The target here is a four-helix bundle protein from Candidatus Saccharibacteria bacterium, possibly one domain of a longer chain. The site poses a mixed chemical problem. Greasy and aromatic side chains (phenylalanine, tyrosine, isoleucine, alanine) lie among lysines and arginines, with a single aspartate nearby. A binder must cover the greasy part closely while giving the positive charges suitable partners. The binder is an 87-residue miniprotein that meets this surface mainly with its third and fourth helices.

All structures and outcomes are computed, not measured: each effect reported below rests on how a structure prediction model scored the interface. Whether any of these designs really binds is unknown.

Target sequence: MTHKKINRFEDMTVWQDSQELAVSIYNVTKSFPKDELYSLTNQIRRSASSVSANIAEGFGRGTNKDKSHFYRIALGSLFETKNFIYLCSRLGYTDDITTDKTVKDIDGIHKQITAILRYFDNES

Starting design, which is the first working design: SDDDAAIEEFLARAERIKGEGMTKESIKALIAWARDHMNLAQINKAFTLYFVLNDGELSEAEEDLQAALAGLIINRAQEEARESRRQ

Backbone model:
């Protein structure tokens, strides 16, 4: 049997929600002023996409300590994204409905990463 | 459907042990039940419904349940990865 490379990190809700956050950020930022393309737009897109990327990286690591390291990096990228969405709101680039939904999505991902980190701590 | 029934049963069990006072034993029993009766998609959905969409403050015991359920999700995914590495 040829062994199929199955990426099982995509079966985790934490990854799925993080990917949807990144998609949402890409869609929301399409309407941002072109002046922001290489500044705010680039920065928030990078931080948002880094959340799911680091979750996937942690999944591939062999030890709980290494996994925890990458989940903490993902958490940092999540907070960076939250910081930028509030800035977008203060600059008038996002309305209150979009801002509130995005923050709610971020807070849900935050809860999931915290649960994973607690799980790894309990396994020690 | 059968998928919805298992999720509803998990949520009902979680609410019941919350009302009785969650213990390490009741958490382990609930996780064992979920392991035996739910697939990964159902477990993910139950996690989302009970913990992600719920804005309430979690007790320390509820945080332990949340962590244990997150662990079940990870362990299901890792079982497939471990099978891949046995070659």
């Amino acid at each position: 049997m040829t062994h199929k490379k199955i990426n099982r990190f995509e079966d985790m809700t934490v990854w799925q929600d993080s990917q949807e956050l990144a998609v949402s950020i890409y869609n929301v930022t399409k309407s941002f002023p072109k002046d922001e393309l290489y500044s705010l737009t680039n920065q928030i897109r990078r931080s948002a996409s880094s959340v799911s990327a680091n979750i996937a990286e942690g999944f591939g690591r062999g030890t709980n300590k290494d996994k925890s390291h990458f989940y903490r990096i993902a958490l940092g990228s999540l907070f960076e994204t939250k910081n930028f969405i509030y800035l977008c709101s203060r600059l008038g680039y996002t309305d209150d409905i979009t801002t509130d939904k995005t923050v709610k999505d971020i807070d849900g991902i935050h809860k999931q990463i915290t649960a994973i980190l607690r799980y790894f701590d309990n396994e020690s | 459907s059968d998928d919805d029934a298992a999720i509803e049963e998990f949520l009902a069990r979680a609410e019941r042990i919350k009302g009785e006072g969650m213990t390490k034993e009741s958490i382990k029993a609930l996780i064992a039940w979920a392991r035996d009766h739910m697939n990964l998609a159902q477990i993910n959905k139950a996690f989302t419904l009970y913990f992600v969409l719920n804005d309430g403050e979690l007790s320390e015991a509820e945080e332990d349940l949340q962590a244990a359920l997150a662990g079940l999700i990870i362990n299901r995914a890792q079982e497939e990865a471990r099978e891949s590495r046995r070659q």

### Round 1: F47→Y/F51→V/V52→A

Three neighboring mutations in the binder's helix 3 were made together: F47→Y, F51→V and V52→A. Predicted binding was far weaker, so the working design stayed as it was. Before the change, F47 packed against the target's Q112 and A115, F51 sat at the edge of K111, and V52 covered G108 and Q112 while its backbone hydrogen-bonded to K111. The model could not place the variant reliably, so its new contacts are unknown. Lost hydrophobic bulk at 51 and 52 may have contributed, but the three effects cannot be separated.

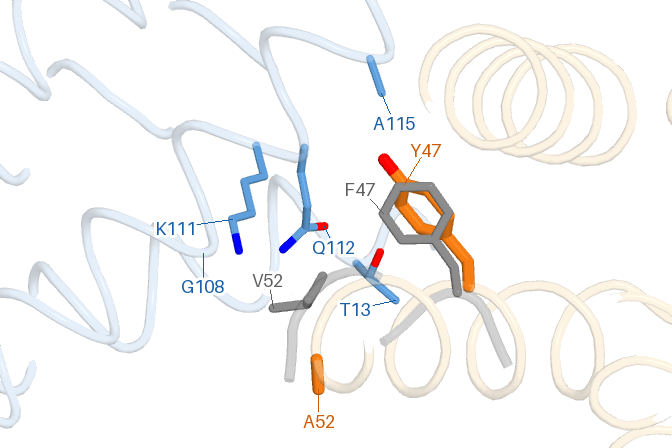
Close-up of F47→Y and V52→A, with the old side chains in gray, the new ones in orange, and target residues T13, G108, K111, Q112 and A115 in blue. Each close-up shows one of several predicted models, with close polar atoms joined by dashes; only those that persist from model to model count as bonds in the text.

### Round 2: A67→W

The only mutation was A67→W, in the binder's helix 4. It was strongly disfavored by the calculation and was not kept. A67 is a small residue that nestled against the target's R118 and Y119; with tryptophan there, no dependable binding pose emerged. The likely reason is size: a large ring system had to fit where a single methyl group had been.

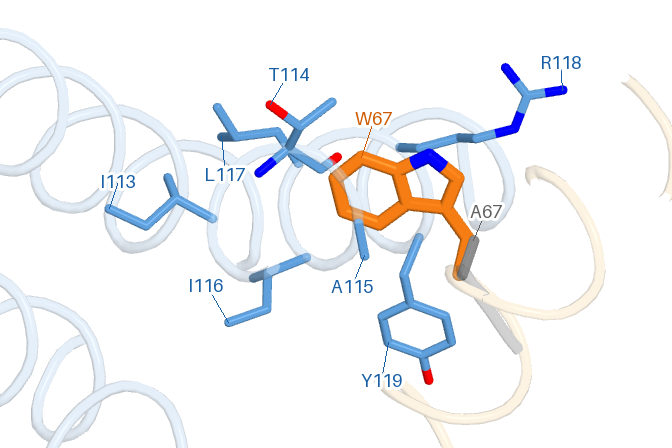
Close-up of A67→W, laid onto the earlier design's pose, with target residues including A115, R118 and Y119.

### Round 3: L40→E/V52→A

This round paired L40→E with V52→A, both in helix 3. The pair was predicted to weaken binding greatly, and the working design was unchanged. L40 had only grazed the target's D11, whereas V52 packed on G108 and Q112 and made its backbone hydrogen bond to K111. The variant's pose was too uncertain to read. Both mutations removed hydrophobic bulk, which may have hurt, though the pair doesn't show which mattered more.

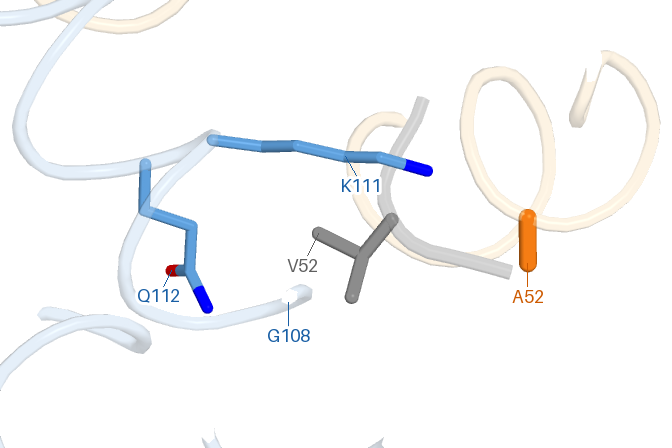
Close-up of V52→A, laid onto the earlier design's pose, with target residues G108, K111 and Q112.

### Round 4: A70→K/E80→M

Two helix 4 positions changed: A70→K and E80→M. Computed binding went down sharply, and neither mutation was carried forward. A70 had packed on the target's A115 and I116, while E80 had no lasting target contact. The model gave no trustworthy position for either new side chain. A long, charged lysine is a poor match for the greasy spot that A70 filled, which may explain the drop, but E80→M was not tested separately.

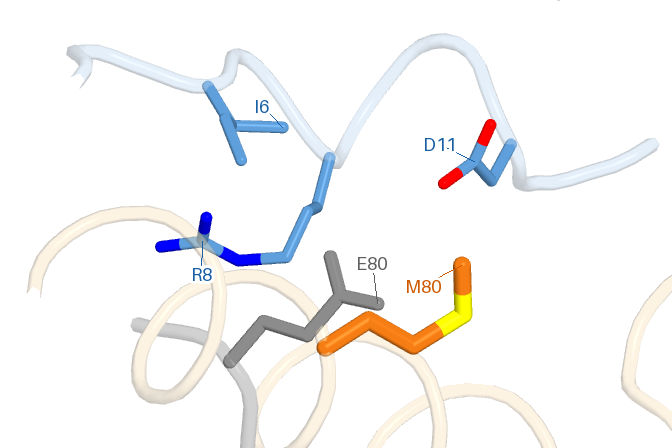
Close-up of E80→M, laid onto the earlier design's pose, with target residues I6, R8 and D11.

### Round 5: T48→S/E60→M

Here T48→S in helix 3 was combined with E60→M in helix 4. The combination was expected to hurt, plainly though not drastically, and the working design stood. T48 had brushed the target's T13, and E60 had sat at the edge of R118. The new arrangement could not be resolved with confidence. One plausible cost is the loss of E60's negative charge beside a positive arginine.

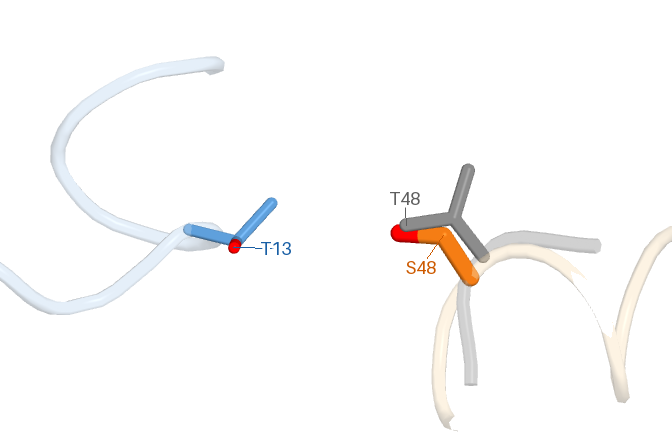
Close-up of T48→S, with target residue T13.

### Round 6: L40→K/S84→D

The mutations were L40→K in helix 3 and S84→D in helix 4. Predicted binding fell a long way, leaving the working design in place. Neither original residue had done much at the interface: L40 skimmed D11, and S84 skimmed the target's H3. The variant again lacked a reliable pose. Such slight contacts don't explain so large a loss.

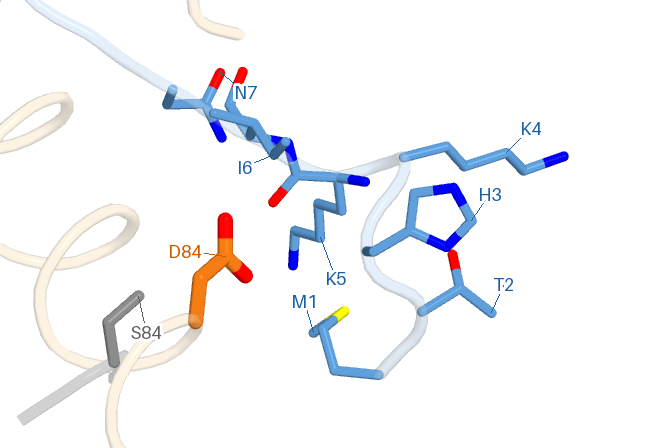
Close-up of S84→D, with target residues including H3, K5 and I6.

### Round 7: F47→L/F51→L

Two helix 3 phenylalanines became leucines: F47→L and F51→L. The change was heavily disfavored by the calculation and was dropped. F47 had packed on the target's Q112 and A115, while F51 had only touched the edge of K111. No believable pose was found for the leucines. Both positions lost an aromatic ring, but the pair cannot show which loss counted, and the thin contacts at 51 offer little help.

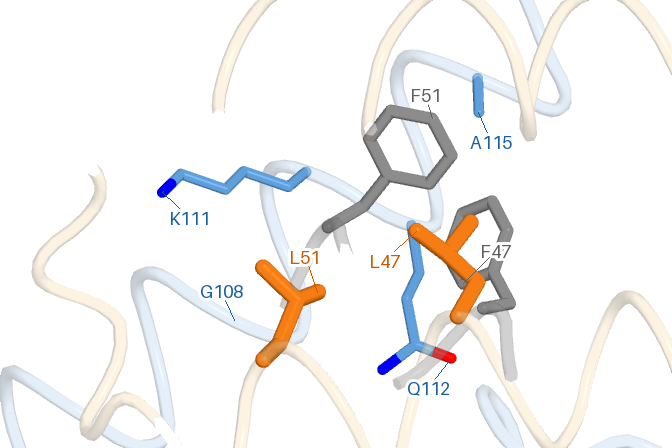
Close-up of F47→L and F51→L, with target residues G108, K111, Q112 and A115.

### Round 8: Q78→E

A single helix 4 mutation, Q78→E, was tried. It left predicted binding about the same, so the working design kept its glutamine. The Q78 side chain had hydrogen-bonded to the backbone of the target's F59 and packed on that residue. E78 kept the packing, lost the hydrogen bond and formed a salt bridge with K67. The new charge pairing probably offset the lost hydrogen bond.

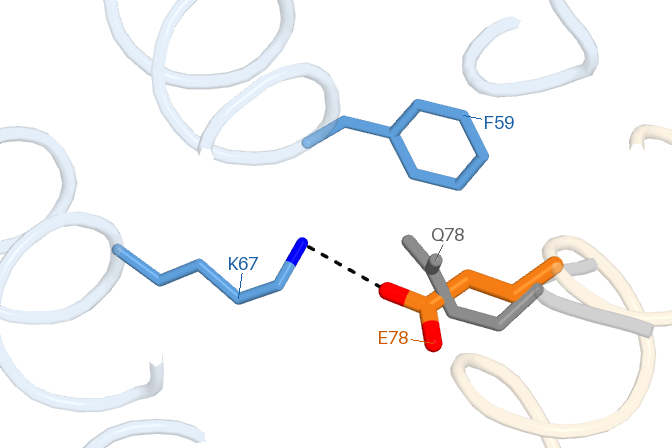
Close-up of Q78→E, with target residues F59 and K67.

### Round 9: N44→Y/E80→D

N44→Y in helix 3 was joined by E80→D in helix 4. Together they were predicted to weaken binding severely, and the working design did not change. N44 had been busy: its side chain hydrogen-bonded to the backbone of the target's D11, and it also hydrogen-bonded to and packed on T13. E80 had no steady contact. The variant's pose was not dependable. Tyrosine is much larger and lacks asparagine's amide, a likely handicap at 44.

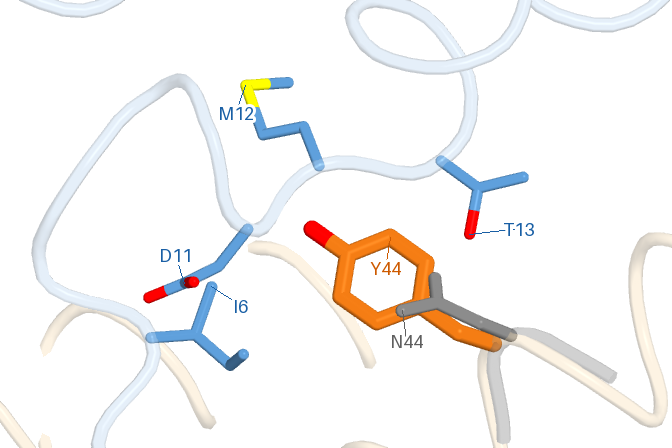
Close-up of N44→Y, with target residues I6, D11, M12 and T13.

### Round 10: Q66→N

One helix 4 residue was shortened by Q66→N. Predicted binding was far stronger, and N66 entered the working design. Q66 had packed on the target's A115; N66 only skirted K111 and A115. Elsewhere, E60 gained a salt bridge with R118 and a hydrogen bond to it from its own backbone, while E63 lost its salt bridge with R118 and N44 its hydrogen bond to T13. This exchange of contacts doesn't clearly account for so large a gain.

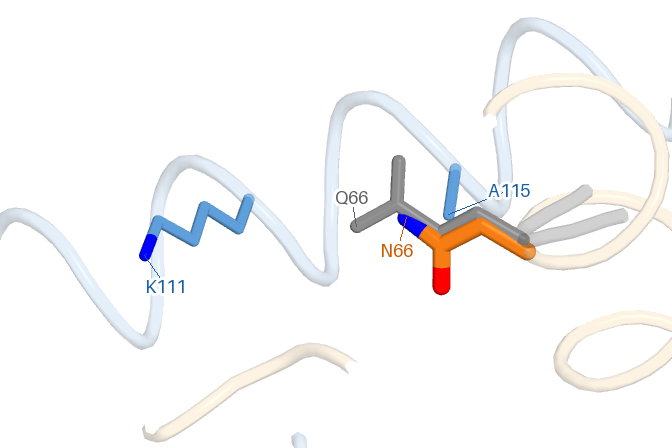
Close-up of Q66→N, with target residues K111 and A115.

### Round 11: F51→D

F51→D, in helix 3, was tested alone. Computed binding dropped steeply, and the mutation was rejected. F51 had barely met K111, and D51 settled on no target residue at all. The whole pose shifted, and the neighboring V52 lost its packing on G108 and Q112 along with its backbone hydrogen bond to K111. Replacing a greasy ring with a charged group probably disturbed this part of the binder.

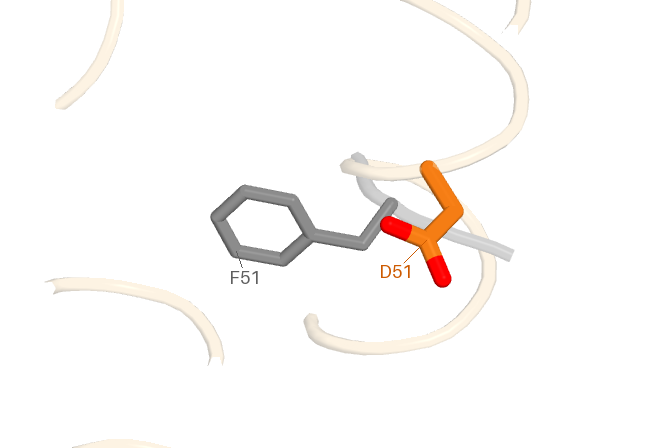
Close-up of F51→D, with the old binder laid onto the new pose and no target residue close enough to be drawn.

### Round 12: L40→Y/N66→D/R76→Y

Three mutations came together: L40→Y in helix 3, with N66→D and R76→Y in helix 4. The set was expected to hurt badly, so the working design was retained. In that design L40 packed on the target's D11, N66 lay at the fringe of K111 and A115, and R76 had no steady contact. The variant could not be positioned with confidence. The contacts don't identify a culprit; an acid near K111 would seem compatible on charge alone.

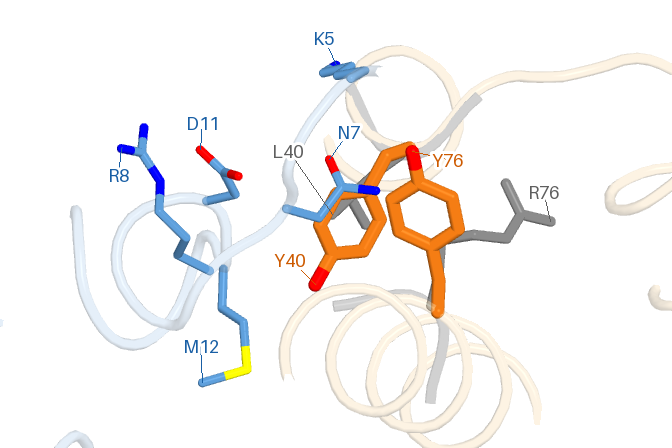
Close-up of L40→Y and R76→Y, laid onto the earlier design's pose, with target residues including K5, R8, D11 and M12.

### Round 13: E60→Q/A77→L

In helix 4, E60→Q was combined with A77→L. The calculation strongly disfavored the pair, and the working design held. E60 had given R118 both a salt bridge and a backbone hydrogen bond; Q60 merely grazed it. L77 still packed on F59, as A77 had. E63 regained a salt bridge with R118 and I74 reached Y119, but V52 lost its backbone hydrogen bond to K111, I73 its packing on M12, and Q78 its packing on F59. Losing the negative charge at 60 is a reasonable partial explanation.

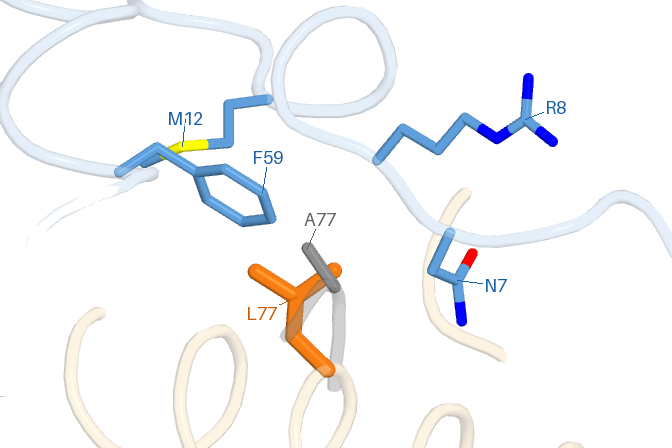
Close-up of A77→L, with target residues N7, R8, M12 and F59.

### Round 14: N44→Q/N66→M/I74→L

This round changed N44→Q in helix 3 and N66→M and I74→L in helix 4. The trio was predicted to strengthen binding, and all three mutations joined the working design. The Q44 side chain hydrogen-bonded to the backbone of both D11 and T13, where N44 had reached only D11's, and it packed on M12 as well as T13. M66 just touched A115. L74 covered I116, Y119 and F120, where I74 had packed on I116 alone. F51 now packed on K111 and Q112, and E63 regained its salt bridge with R118, while V52 lost its contacts with G108, K111 and Q112. Longer reach at 44 may have helped, but the credit cannot be divided.

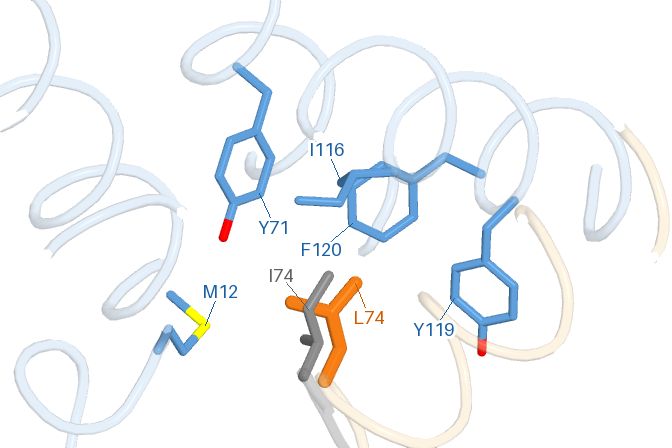
Close-up of I74→L, with target residues M12, Y71, I116, Y119 and F120.

### Round 15: G71→A

The smallest possible side chain was enlarged slightly by G71→A, in helix 4. Even so, predicted binding was much weaker, and glycine stayed in the working design. G71 had lain lightly against the target's Y119, and the alanine variant had no reliable pose. There may simply have been no room for an extra methyl group.

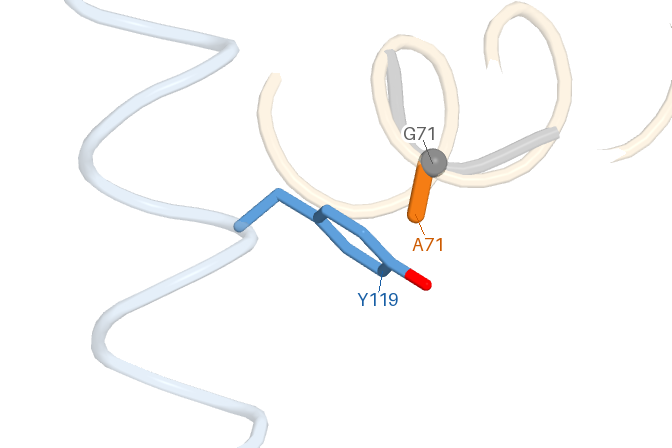
Close-up of G71→A, laid onto the earlier design's pose, with target residue Y119.

### Round 16: L74→I/S84→R

Helix 4 received L74→I and S84→R. Computed binding hardly moved, so neither mutation was adopted. I74 kept the packing on I116 and F120 but gave up Y119. S84 had packed on the target's I6; R84 packed on R8 instead, placing two positive charges close together. Neither change looked helpful, yet any cost was too small to register.

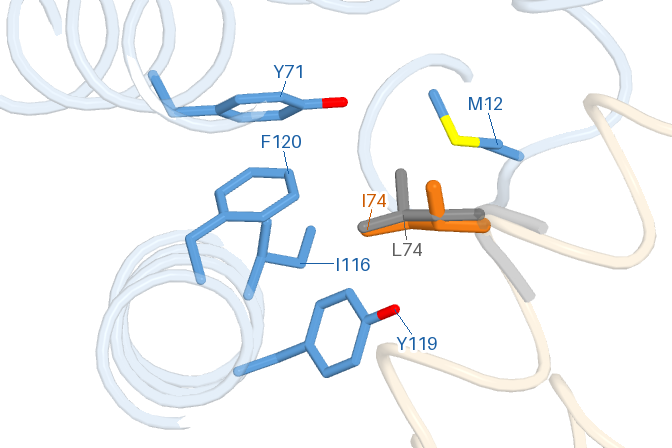
Close-up of L74→I, with target residues M12, Y71, I116, Y119 and F120.

### Round 17: Q78→E

Q78→E returned, now in the updated working design. Once more the calculation saw no real difference, and Q78 remained. The trade was the one seen before: the side chain's hydrogen bond to the backbone of F59 gave way to a salt bridge with K67, and the packing on F59 survived. The two polar interactions again seem roughly equal in value.

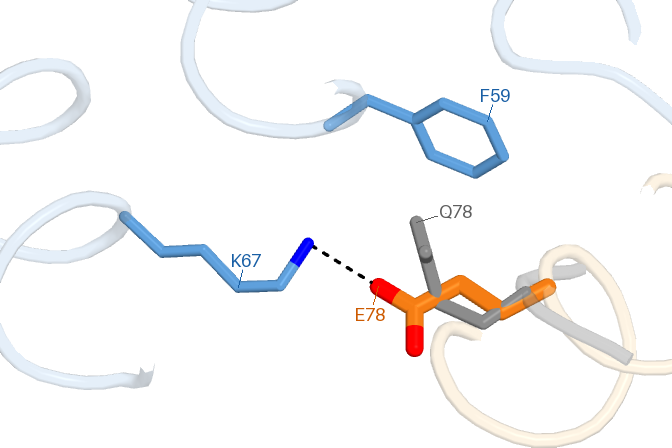
Close-up of Q78→E in the updated working design, with target residues F59 and K67.

### Round 18: Q78→H/R85→E

Q78→H and R85→E, both in helix 4, were tried together. The pair was predicted to weaken binding by a large margin and was discarded. Q78 had its hydrogen bond to the backbone of F59 and its packing there, while R85 had no lasting target contact. No secure pose was found. Histidine's bulkier ring may have suited the spot poorly, but R85→E cannot be ruled out as the cause.

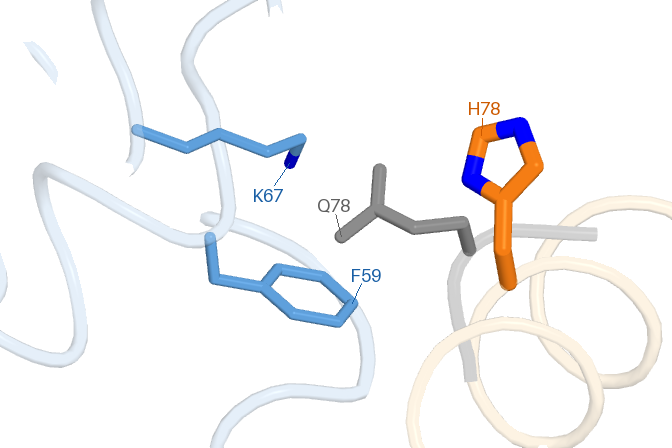
Close-up of Q78→H, with target residues F59 and K67.

### Round 19: F47→M/Q78→E

F47→M in helix 3 was paired with Q78→E in helix 4. Predicted binding was stronger, and both mutations entered the working design. M47 only grazed A115, giving up F47's packing on Q112 and A115. E78 again packed on F59 and bridged to K67. D64 gained a hydrogen bond to N122 and E80 packed on R8, while F51 lost its packing on Q112. Because Q78→E alone had made no difference in this same background, the gain probably needed M47, alone or in combination. The lighter contact at 47 doesn't explain why.

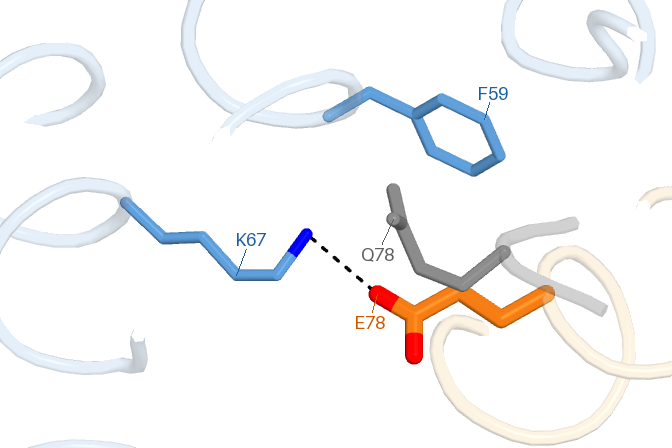
Close-up of Q78→E, made together with F47→M, with target residues F59 and K67.

### The final design

The last working design was the best overall, with predicted binding far stronger than the start. It carries N44→Q, F47→M, Q66→M, I74→L and Q78→E.

Final design: SDDDAAIEEFLARAERIKGEGMTKESIKALIAWARDHMNLAQIQKAMTLYFVLNDGELSEAEEDLMAALAGLILNRAEEEARESRRQ

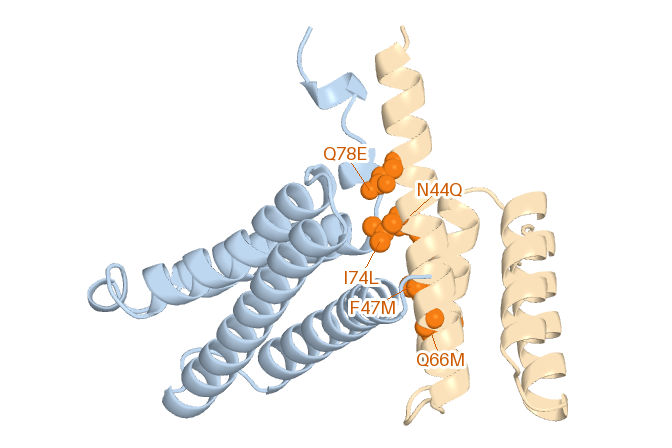
The whole final complex, with the target in pale blue, the binder in pale orange, and the side chains that differ from the start as orange spheres.

### What this target wants from a binder

The predictions favor a helix that lies close against the target's greasy strip. In helix 4, positions 67, 70 and 71 face A115, I116, R118 and Y119 and appear to need very small residues. Tryptophan at 67 and even alanine at 71 were predicted to be costly on their own; lysine at 70 failed only in company. At 74, a medium-sized greasy residue works: leucine and isoleucine scored alike when serine 84 also changed.

Around that strip, the predictions favor acids facing the target's positive charges. E60, E63 and D64 surround R118, and both variants that removed the charge at 60 fared worse, though each carried a second mutation. At 78, glutamate pairs with K67 and glutamine bonds to the backbone of F59, with nearly equal results; histidine is doubtful.

In helix 3, position 44 calls for an amide side chain that can reach the backbone of D11 and T13. Glutamine came with a gain and tyrosine with a loss, both in combinations. Phenylalanine is best kept at 51: aspartate there was harmful by itself, and valine and leucine appeared only in failed sets. Leucine 40 also looks worth keeping, since every set that replaced it failed, though none tested it alone.

Some preferences remain unexplained. Position 66 improved with asparagine alone and tolerated methionine within a successful set, while methionine at 47 helped alongside E78, despite light contacts at both sites. The clearest things to avoid are added bulk where the helix runs close to the target and a charge in place of the phenylalanine at 51.